# Fitting a nanobody to the strands of Immunity protein 35

An exposed set of β-strands poses a mixed chemical problem: a binder must cover aromatic and aliphatic side chains closely while accommodating the polar and charged groups beside them. Immunity protein 35, from Streptosporangiaceae, presented such a surface to a nanobody. All structures and outcomes described here were computed predictions rather than measurements.

Target sequence: MPSAFTQQRLAHLESLAAELPERGLVGRMLGGDDPVLWVWHPGSGRQTIVFATPAKDGWLFLWSPAGQESADDPGHVADSVGKLLGTNP

Starting nanobody: EVQLVESGGGLVQPGGSLTLSCAASGFTSPPSLMAWYRQAPGKKRELVAGVFLDGSPFYMDSVKGRFTISRDNAKNSVYLQMNSLRAEDTAVYYCAAEQSSPSPEDYWGQGTLVTVSS

Computed backbone of the complex, before any changes:
Amino acid sequence: MPSAFTQQRLAHLESLAAELPERGLVGRMLGGDDPVLWVWHPGSGRQTIVFATPAKDGWLFLWSPAGQESADDPGHVADSVGKLLGTNP
Amino acid sequence: EVQLVESGGGLVQPGGSLTLSCAASGFTSPPSLMAWYRQAPGKKRELVAGVFLDGSPFYMDSVKGRFTISRDNAKNSVYLQMNSLRAEDTAVYYCAAEQSSPSPEDYWGQGTLVTVSS
């Protein structure tokens, strides 16, 4: 059985995924009933996994190494992830 | 022909450890993501952990802190070190190879059974 949060988690990750193409990013949903969003930057070849988690006042997106932002503004999150992935080390 | 072959499964007591291995062959270029999934009886297959080509790992919450994934790109192999095993870790574990682009074609092994039981 999916968790009580499965539908909400999926909806948040889909909202973020929808913001990716205009920023030159590609996303792929993984994990089925416990979804995560695989995001990569085709130009740099860099990638990350974005998790969605419930919090006290809504939902957060989390990603490595230290990404944590409110899911209320998925466009801003897509900007933040794009900046992370577009930078060569 | 692409092949993924899992090994290392077995019977172990709660609190025990196992190491799973997955050997990949037939790829023209290394897969972008190598991952472990598992399927317990009566449940859907679920993602456990993955590791990207650059060696960066990620873990689902149910295994974070207990499992460690790694890959050896020279051997096209991925490993899952499972510590502090629990009964709920009992499942058939599948290795998967997933490409980012241009074709989202996934490859799967046949699975290796892990049983955690007293």
């Amino acid at each position: 059985m999916p968790s009580a949060f499965t539908q909400q988690r999926l909806a948040h990750l889909e909202s973020l995924a929808a913001e990716l193409p205009e920023r030159g990013l590609v996303g792929r949903m993984l994990g089925g009933d416990d979804p995560v969003l695989w995001v990569w930057h085709p130009g740099s070849g860099r990638q990350t996994i974005v998790f969605a988690t419930p919090a006290k006042d809504g939902w957060l997106f989390l990603w490595s190494p230290a990404g944590q932002e409110s899911a209320d503004d998925p466009g801003h999150v897509a900007d933040s992830v794009g900046k992370l992935l577009g930078t060569n080390p | 022909e692409v092949q993924l072959v899992e090994s290392g499964g077995g019977l172990v007591q709660p609190g025990g450890s196992l190491t799973l291995s997955c050997a990949a062959s037939g790829f023209t270029s290394p897969p972008s993501l190598m991952a472990w999934y598992r399927q317990a009886p009566g449940k859907k297959r679920e993602l456990v952990a993955g590791v990207f080509l650059d060696g960066s790992p990620f873990y689902m919450d149910s295994v974070k802190g207990r499992f460690t994934i790694s890959r050896d790109n020279a051997k096209n192999s991925v490993y899952l070190q499972m510590n502090s095993l629990r009964a709920e870790d009992t499942a058939v574990y599948y290795c998967a190879a997933e490409q980012s682009s241009p074709s989202p074609e996934d490859y799967w092994g046949q699975g290796t059974l892990v049983t955690v039981s007293s």

Residues are numbered sequentially along each chain, without an antibody numbering scheme. In the starting model, binder Ser32, Leu33, Phe52 and Ser100 gathered around target Trp38, while binder Glu98 and Asp106 formed salt bridges with target Arg28. Each variant was made from the best design so far, the incumbent, and compared with it.

## The periphery and the charged patch

The Y59H variant was predicted to perform on par with the incumbent, which stayed in place. Binder Tyr59, in CDR2, only grazed target Phe51, and histidine did the same, so the choice between these rings probably mattered little.

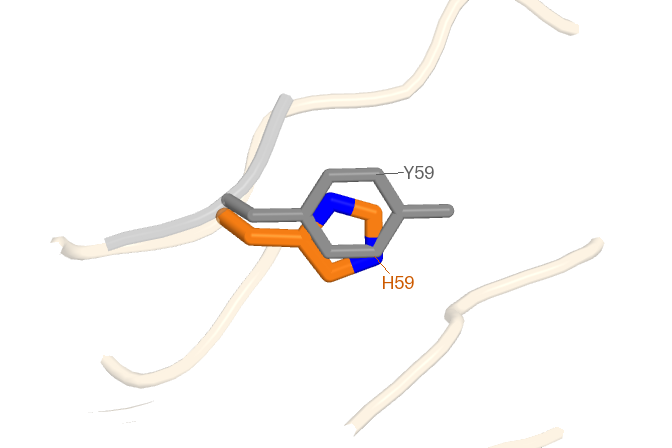
Close-up of Y59H, with the old side chain gray and the new one orange; target residues, blue in other close-ups, are too distant to be drawn. The close-ups each come from a single predicted structure, whose polar contacts are dashed; only those that persist from model to model count as bonds in the text.

With D106R, the binder was predicted to hold the target far less firmly. Asp106, in CDR3, had paired with target Arg28, whereas the variant could not be placed reliably on the target. Reversing the charge probably turned attraction into repulsion.

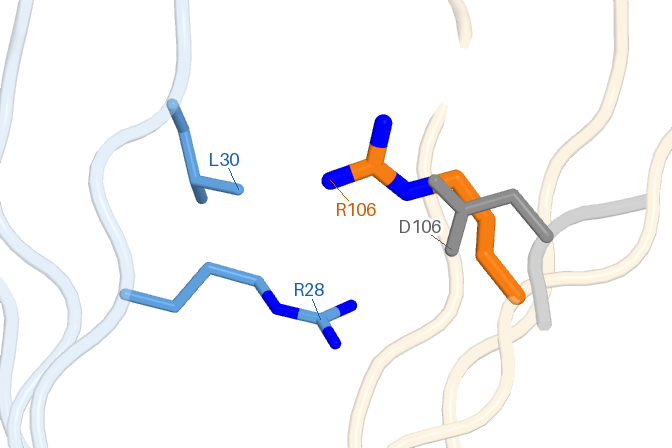
D106R beside target Arg28 and Leu30.

## CDR1 and CDR2 over the central strands

Carrying L33Y, the binder was expected to bind far less readily. Leu33, in CDR1, had rested against target Trp38, and with tyrosine no dependable binding arrangement emerged. The larger, rigid ring may not have fitted beside the tryptophan.

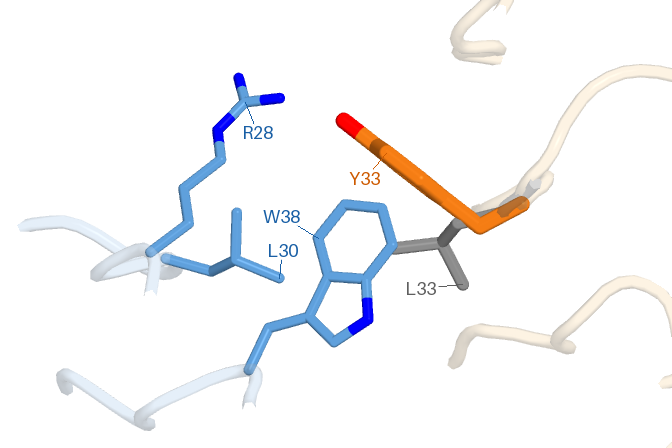
L33Y laid onto the incumbent's pose, with target Arg28, Leu30 and Trp38.

The F52Y variant looked like a far worse binder in the prediction. Phe52, in CDR2, had lain against target Trp38, Gln47 and Ile49, but the variant's placement was uncertain. Tyrosine adds only a hydroxyl, which suggested that the site lacked either room or a hydrogen-bonding partner for it.

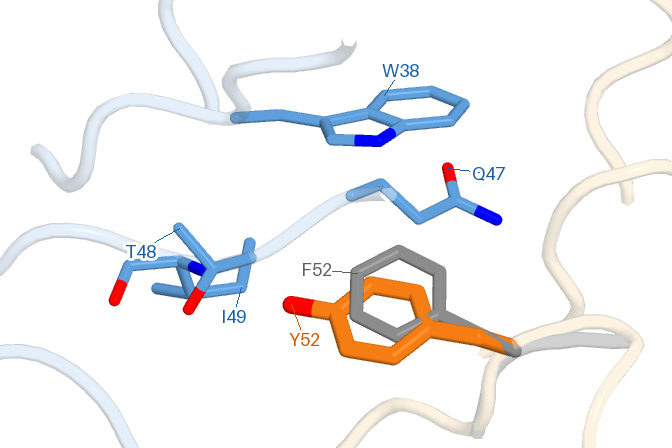
F52Y laid onto the incumbent's pose, with target Trp38, Gln47, Thr48 and Ile49.

The F52L variant was predicted to perform better than the incumbent, and replaced it. Leu52 gave up target Trp38 but lay along Gln47, Thr48 and Ile49. Elsewhere, binder Ser32 gained a backbone hydrogen bond to target Gln47, and binder Glu98 came against target Trp38. A smaller, still hydrophobic side chain apparently let the neighboring loops settle more closely.

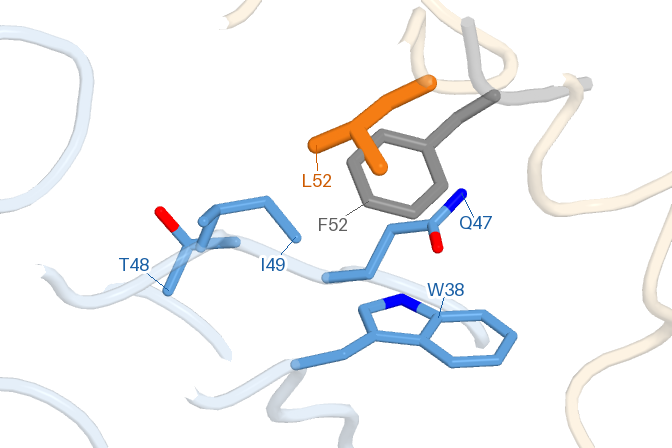
F52L with target Trp38, Gln47, Thr48 and Ile49.

With L33I, the modelled binder held the target about as firmly, and Leu33 was retained. Isoleucine preserved the contact with target Trp38, although binder Leu52 lost touch with target Thr48. Position 33 seemed to accept different branching in an aliphatic side chain of the same size.

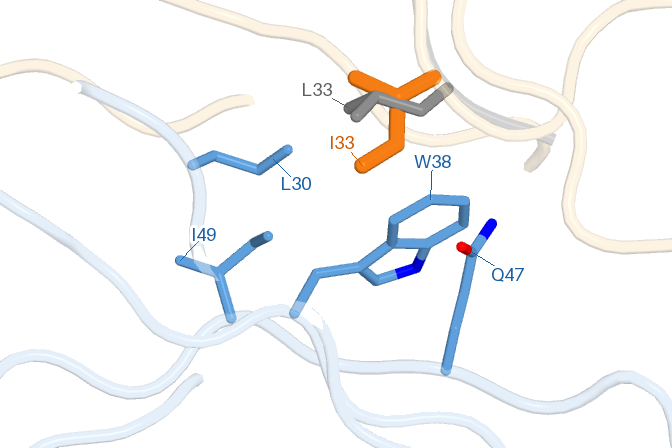
L33I with target Leu30, Trp38, Gln47 and Ile49.

After L52N, the binder was predicted to bind far less readily. Leucine's packing along target Gln47, Thr48 and Ile49 gave way to an uncertain complex. Asparagine is close to leucine in size, so its polarity was the likelier fault.

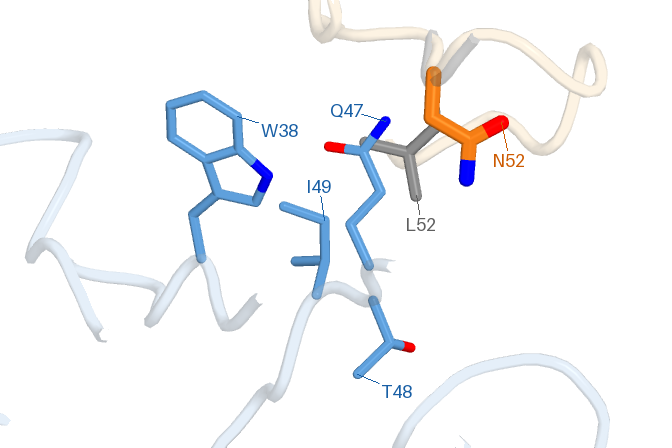
L52N laid onto the incumbent's pose, with target Trp38, Gln47, Thr48 and Ile49.

The P57T variant looked like a far worse binder by computation. Neither proline nor threonine at this CDR2 position touched the target consistently. Binder Met60 lost its contact with target Asp34, while binder Ser100 gained a backbone hydrogen bond to target Trp40. These shifts did not readily explain so large a decline; proline may have helped hold CDR2 in shape.

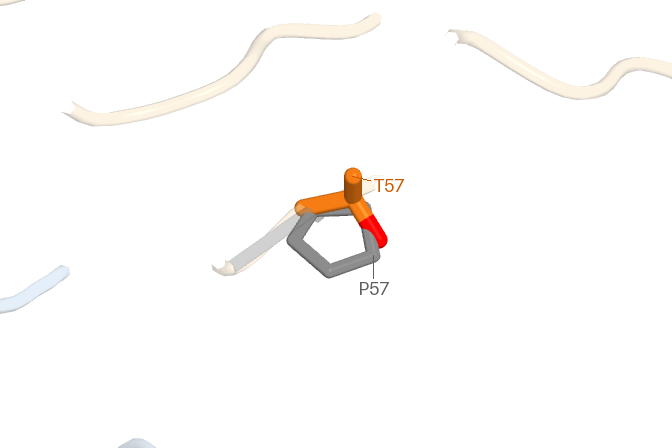
P57T, with no target residue near enough to be drawn.

## The rim of the tryptophan patch

Against the target, the S32T variant was predicted to perform worse than the incumbent. Threonine still touched target Trp38, as binder Ser32 had, but the backbone hydrogen bond to target Gln47 disappeared. Its extra methyl group may have nudged CDR1 out of alignment.

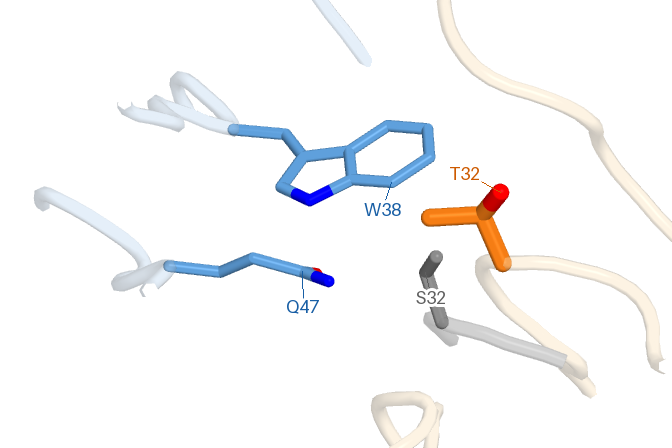
S32T beside target Trp38 and Gln47.

With S32A, the binder was expected to hold the target about as firmly, so Ser32 stayed. Alanine kept both the packing against target Trp38 and the backbone bond to Gln47. Together with the threonine result, this implied that small size mattered more than the hydroxyl.

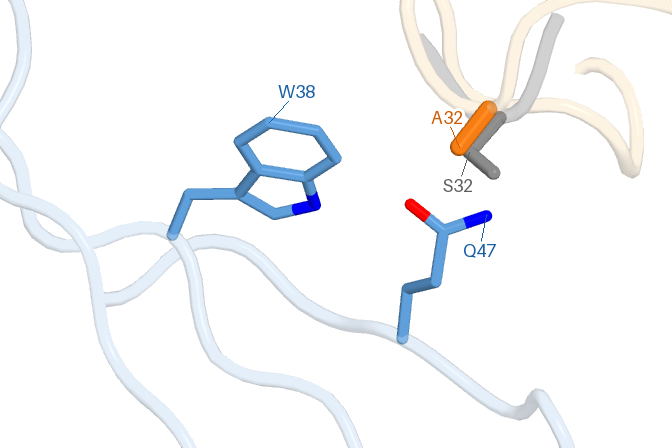
S32A beside target Trp38 and Gln47.

Carrying S100H, the binder was predicted to bind more readily, and this variant became the incumbent. Ser100, in CDR3, had already touched target Trp38 and Trp40. Histidine kept those contacts and added a hydrogen bond to target Gln47. Its ring plausibly suited this spot by offering a flat face to the tryptophans and a polar nitrogen to the glutamine.

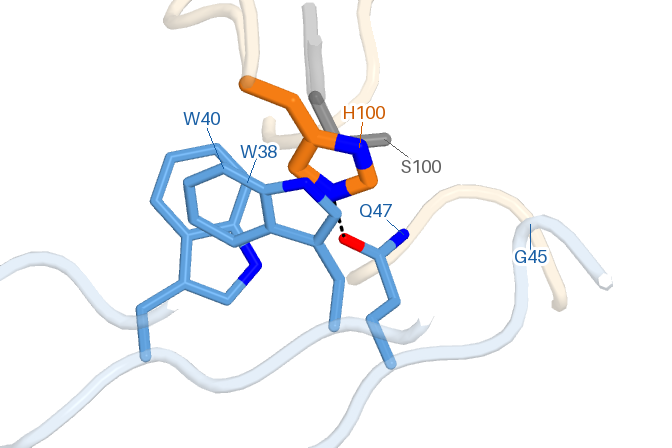
S100H with target Trp38, Trp40, Gly45 and Gln47.

## CDR2 around target Ile49

The L52V variant looked like a far worse binder in the model. Where leucine had covered target Gln47, Thr48 and Ile49, valine yielded no trustworthy arrangement. Valine is hydrophobic too, but is shorter and branches nearer the backbone, so it may have failed to reach the strand.

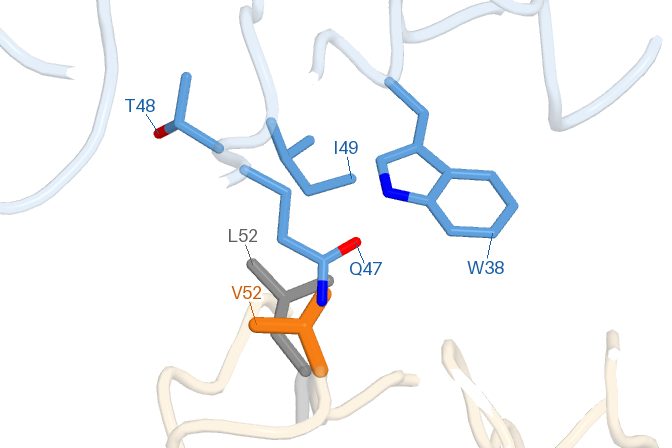
L52V laid onto the incumbent's pose, with target Trp38, Gln47, Thr48 and Ile49.

The F58W variant was predicted to perform far worse than the incumbent. Binder Phe58 had sat against target Ile49 and Phe51, a nonpolar surface well suited to a phenyl ring. The variant could not be positioned with confidence, perhaps because the indole was too bulky.

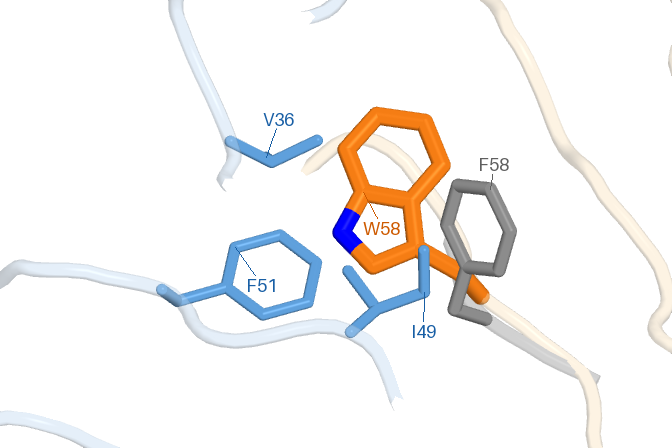
F58W laid onto the incumbent's pose, with target Val36, Ile49 and Phe51.

## Target Arg28 and the neighboring strands

With D106A, the binder was predicted to hold the target less firmly. The salt bridge to target Arg28 was lost, and alanine made no lasting contact in its place. The penalty was milder than for D106R, consistent with removing an attraction without adding repulsion or bulk.

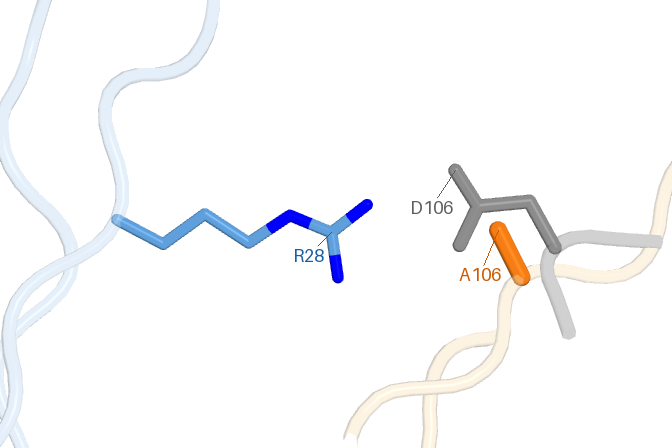
D106A beside target Arg28.

After E98A, the binder was expected to bind more readily, and the replacement was carried forward. Glu98, in CDR3, had paired with target Arg28 and touched Trp38. Alanine kept only the tryptophan contact, while binder His100 gained packing against target Gly45. With binder Asp106 still serving the arginine, the glutamate may have cost more in crowding or lost hydration than its salt bridge returned.

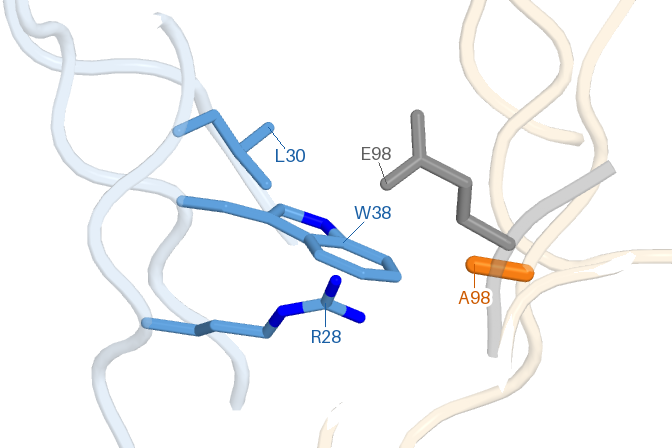
E98A with target Arg28, Leu30 and Trp38.

The L52Y variant looked like a far worse binder in the prediction. Leucine's fit along target Gln47, Thr48 and Ile49 was replaced by an unreliable placement. Tyrosine had now fared badly here in two backgrounds, suggesting a local mismatch of size and polarity.

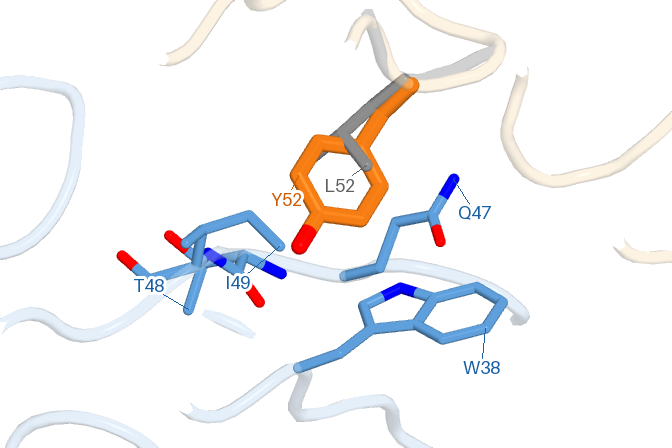
L52Y laid onto the incumbent's pose, with target Trp38, Gln47, Thr48 and Ile49.

Against the target, the D106Y variant was predicted to perform far worse than the incumbent. Tyrosine could not reproduce the aspartate's salt bridge with target Arg28, and no convincing complex emerged. Since alanine had cost less, bulk probably compounded the loss of charge.

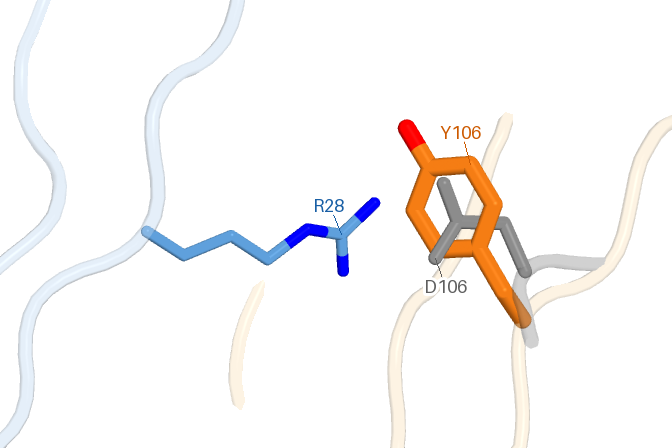
D106Y laid onto the incumbent's pose, with target Arg28.

## The interface as a whole

The best design was F52L+E98A+S100H. It was predicted to bind far better than the starting nanobody, and its interface was modelled with confidence.

Final sequence: EVQLVESGGGLVQPGGSLTLSCAASGFTSPPSLMAWYRQAPGKKRELVAGVLLDGSPFYMDSVKGRFTISRDNAKNSVYLQMNSLRAEDTAVYYCAAAQHSPSPEDYWGQGTLVTVSS

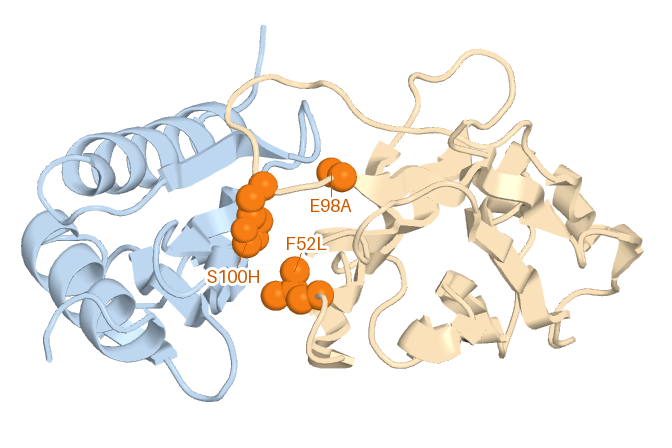
The final complex, with the target pale blue, the binder pale orange and the side chains changed by F52L+E98A+S100H as orange spheres.

The predictions favored close, uncrowded packing around target Trp38 and the strand from Gln47 to Phe51. On the binder, this meant serine or alanine at 32, leucine or isoleucine at 33, leucine at 52, phenylalanine at 58 and alanine at 98. Histidine at 100 combined ring packing with a hydrogen bond, aspartate at 106 answered target Arg28, and proline was preferred at 57 despite lacking steady contact. Binder Leu47, Met60 and Pro104 also touched the target but were never varied.

The predictions disfavored larger aromatic side chains at binder positions 33, 52 and 58, a polar or shortened side chain at 52, threonine at 32 or 57, and loss of the negative charge at 106. They also favored judging each salt bridge separately: of the acidic residues facing target Arg28, Asp106 was worth keeping, whereas Glu98 was better replaced by alanine.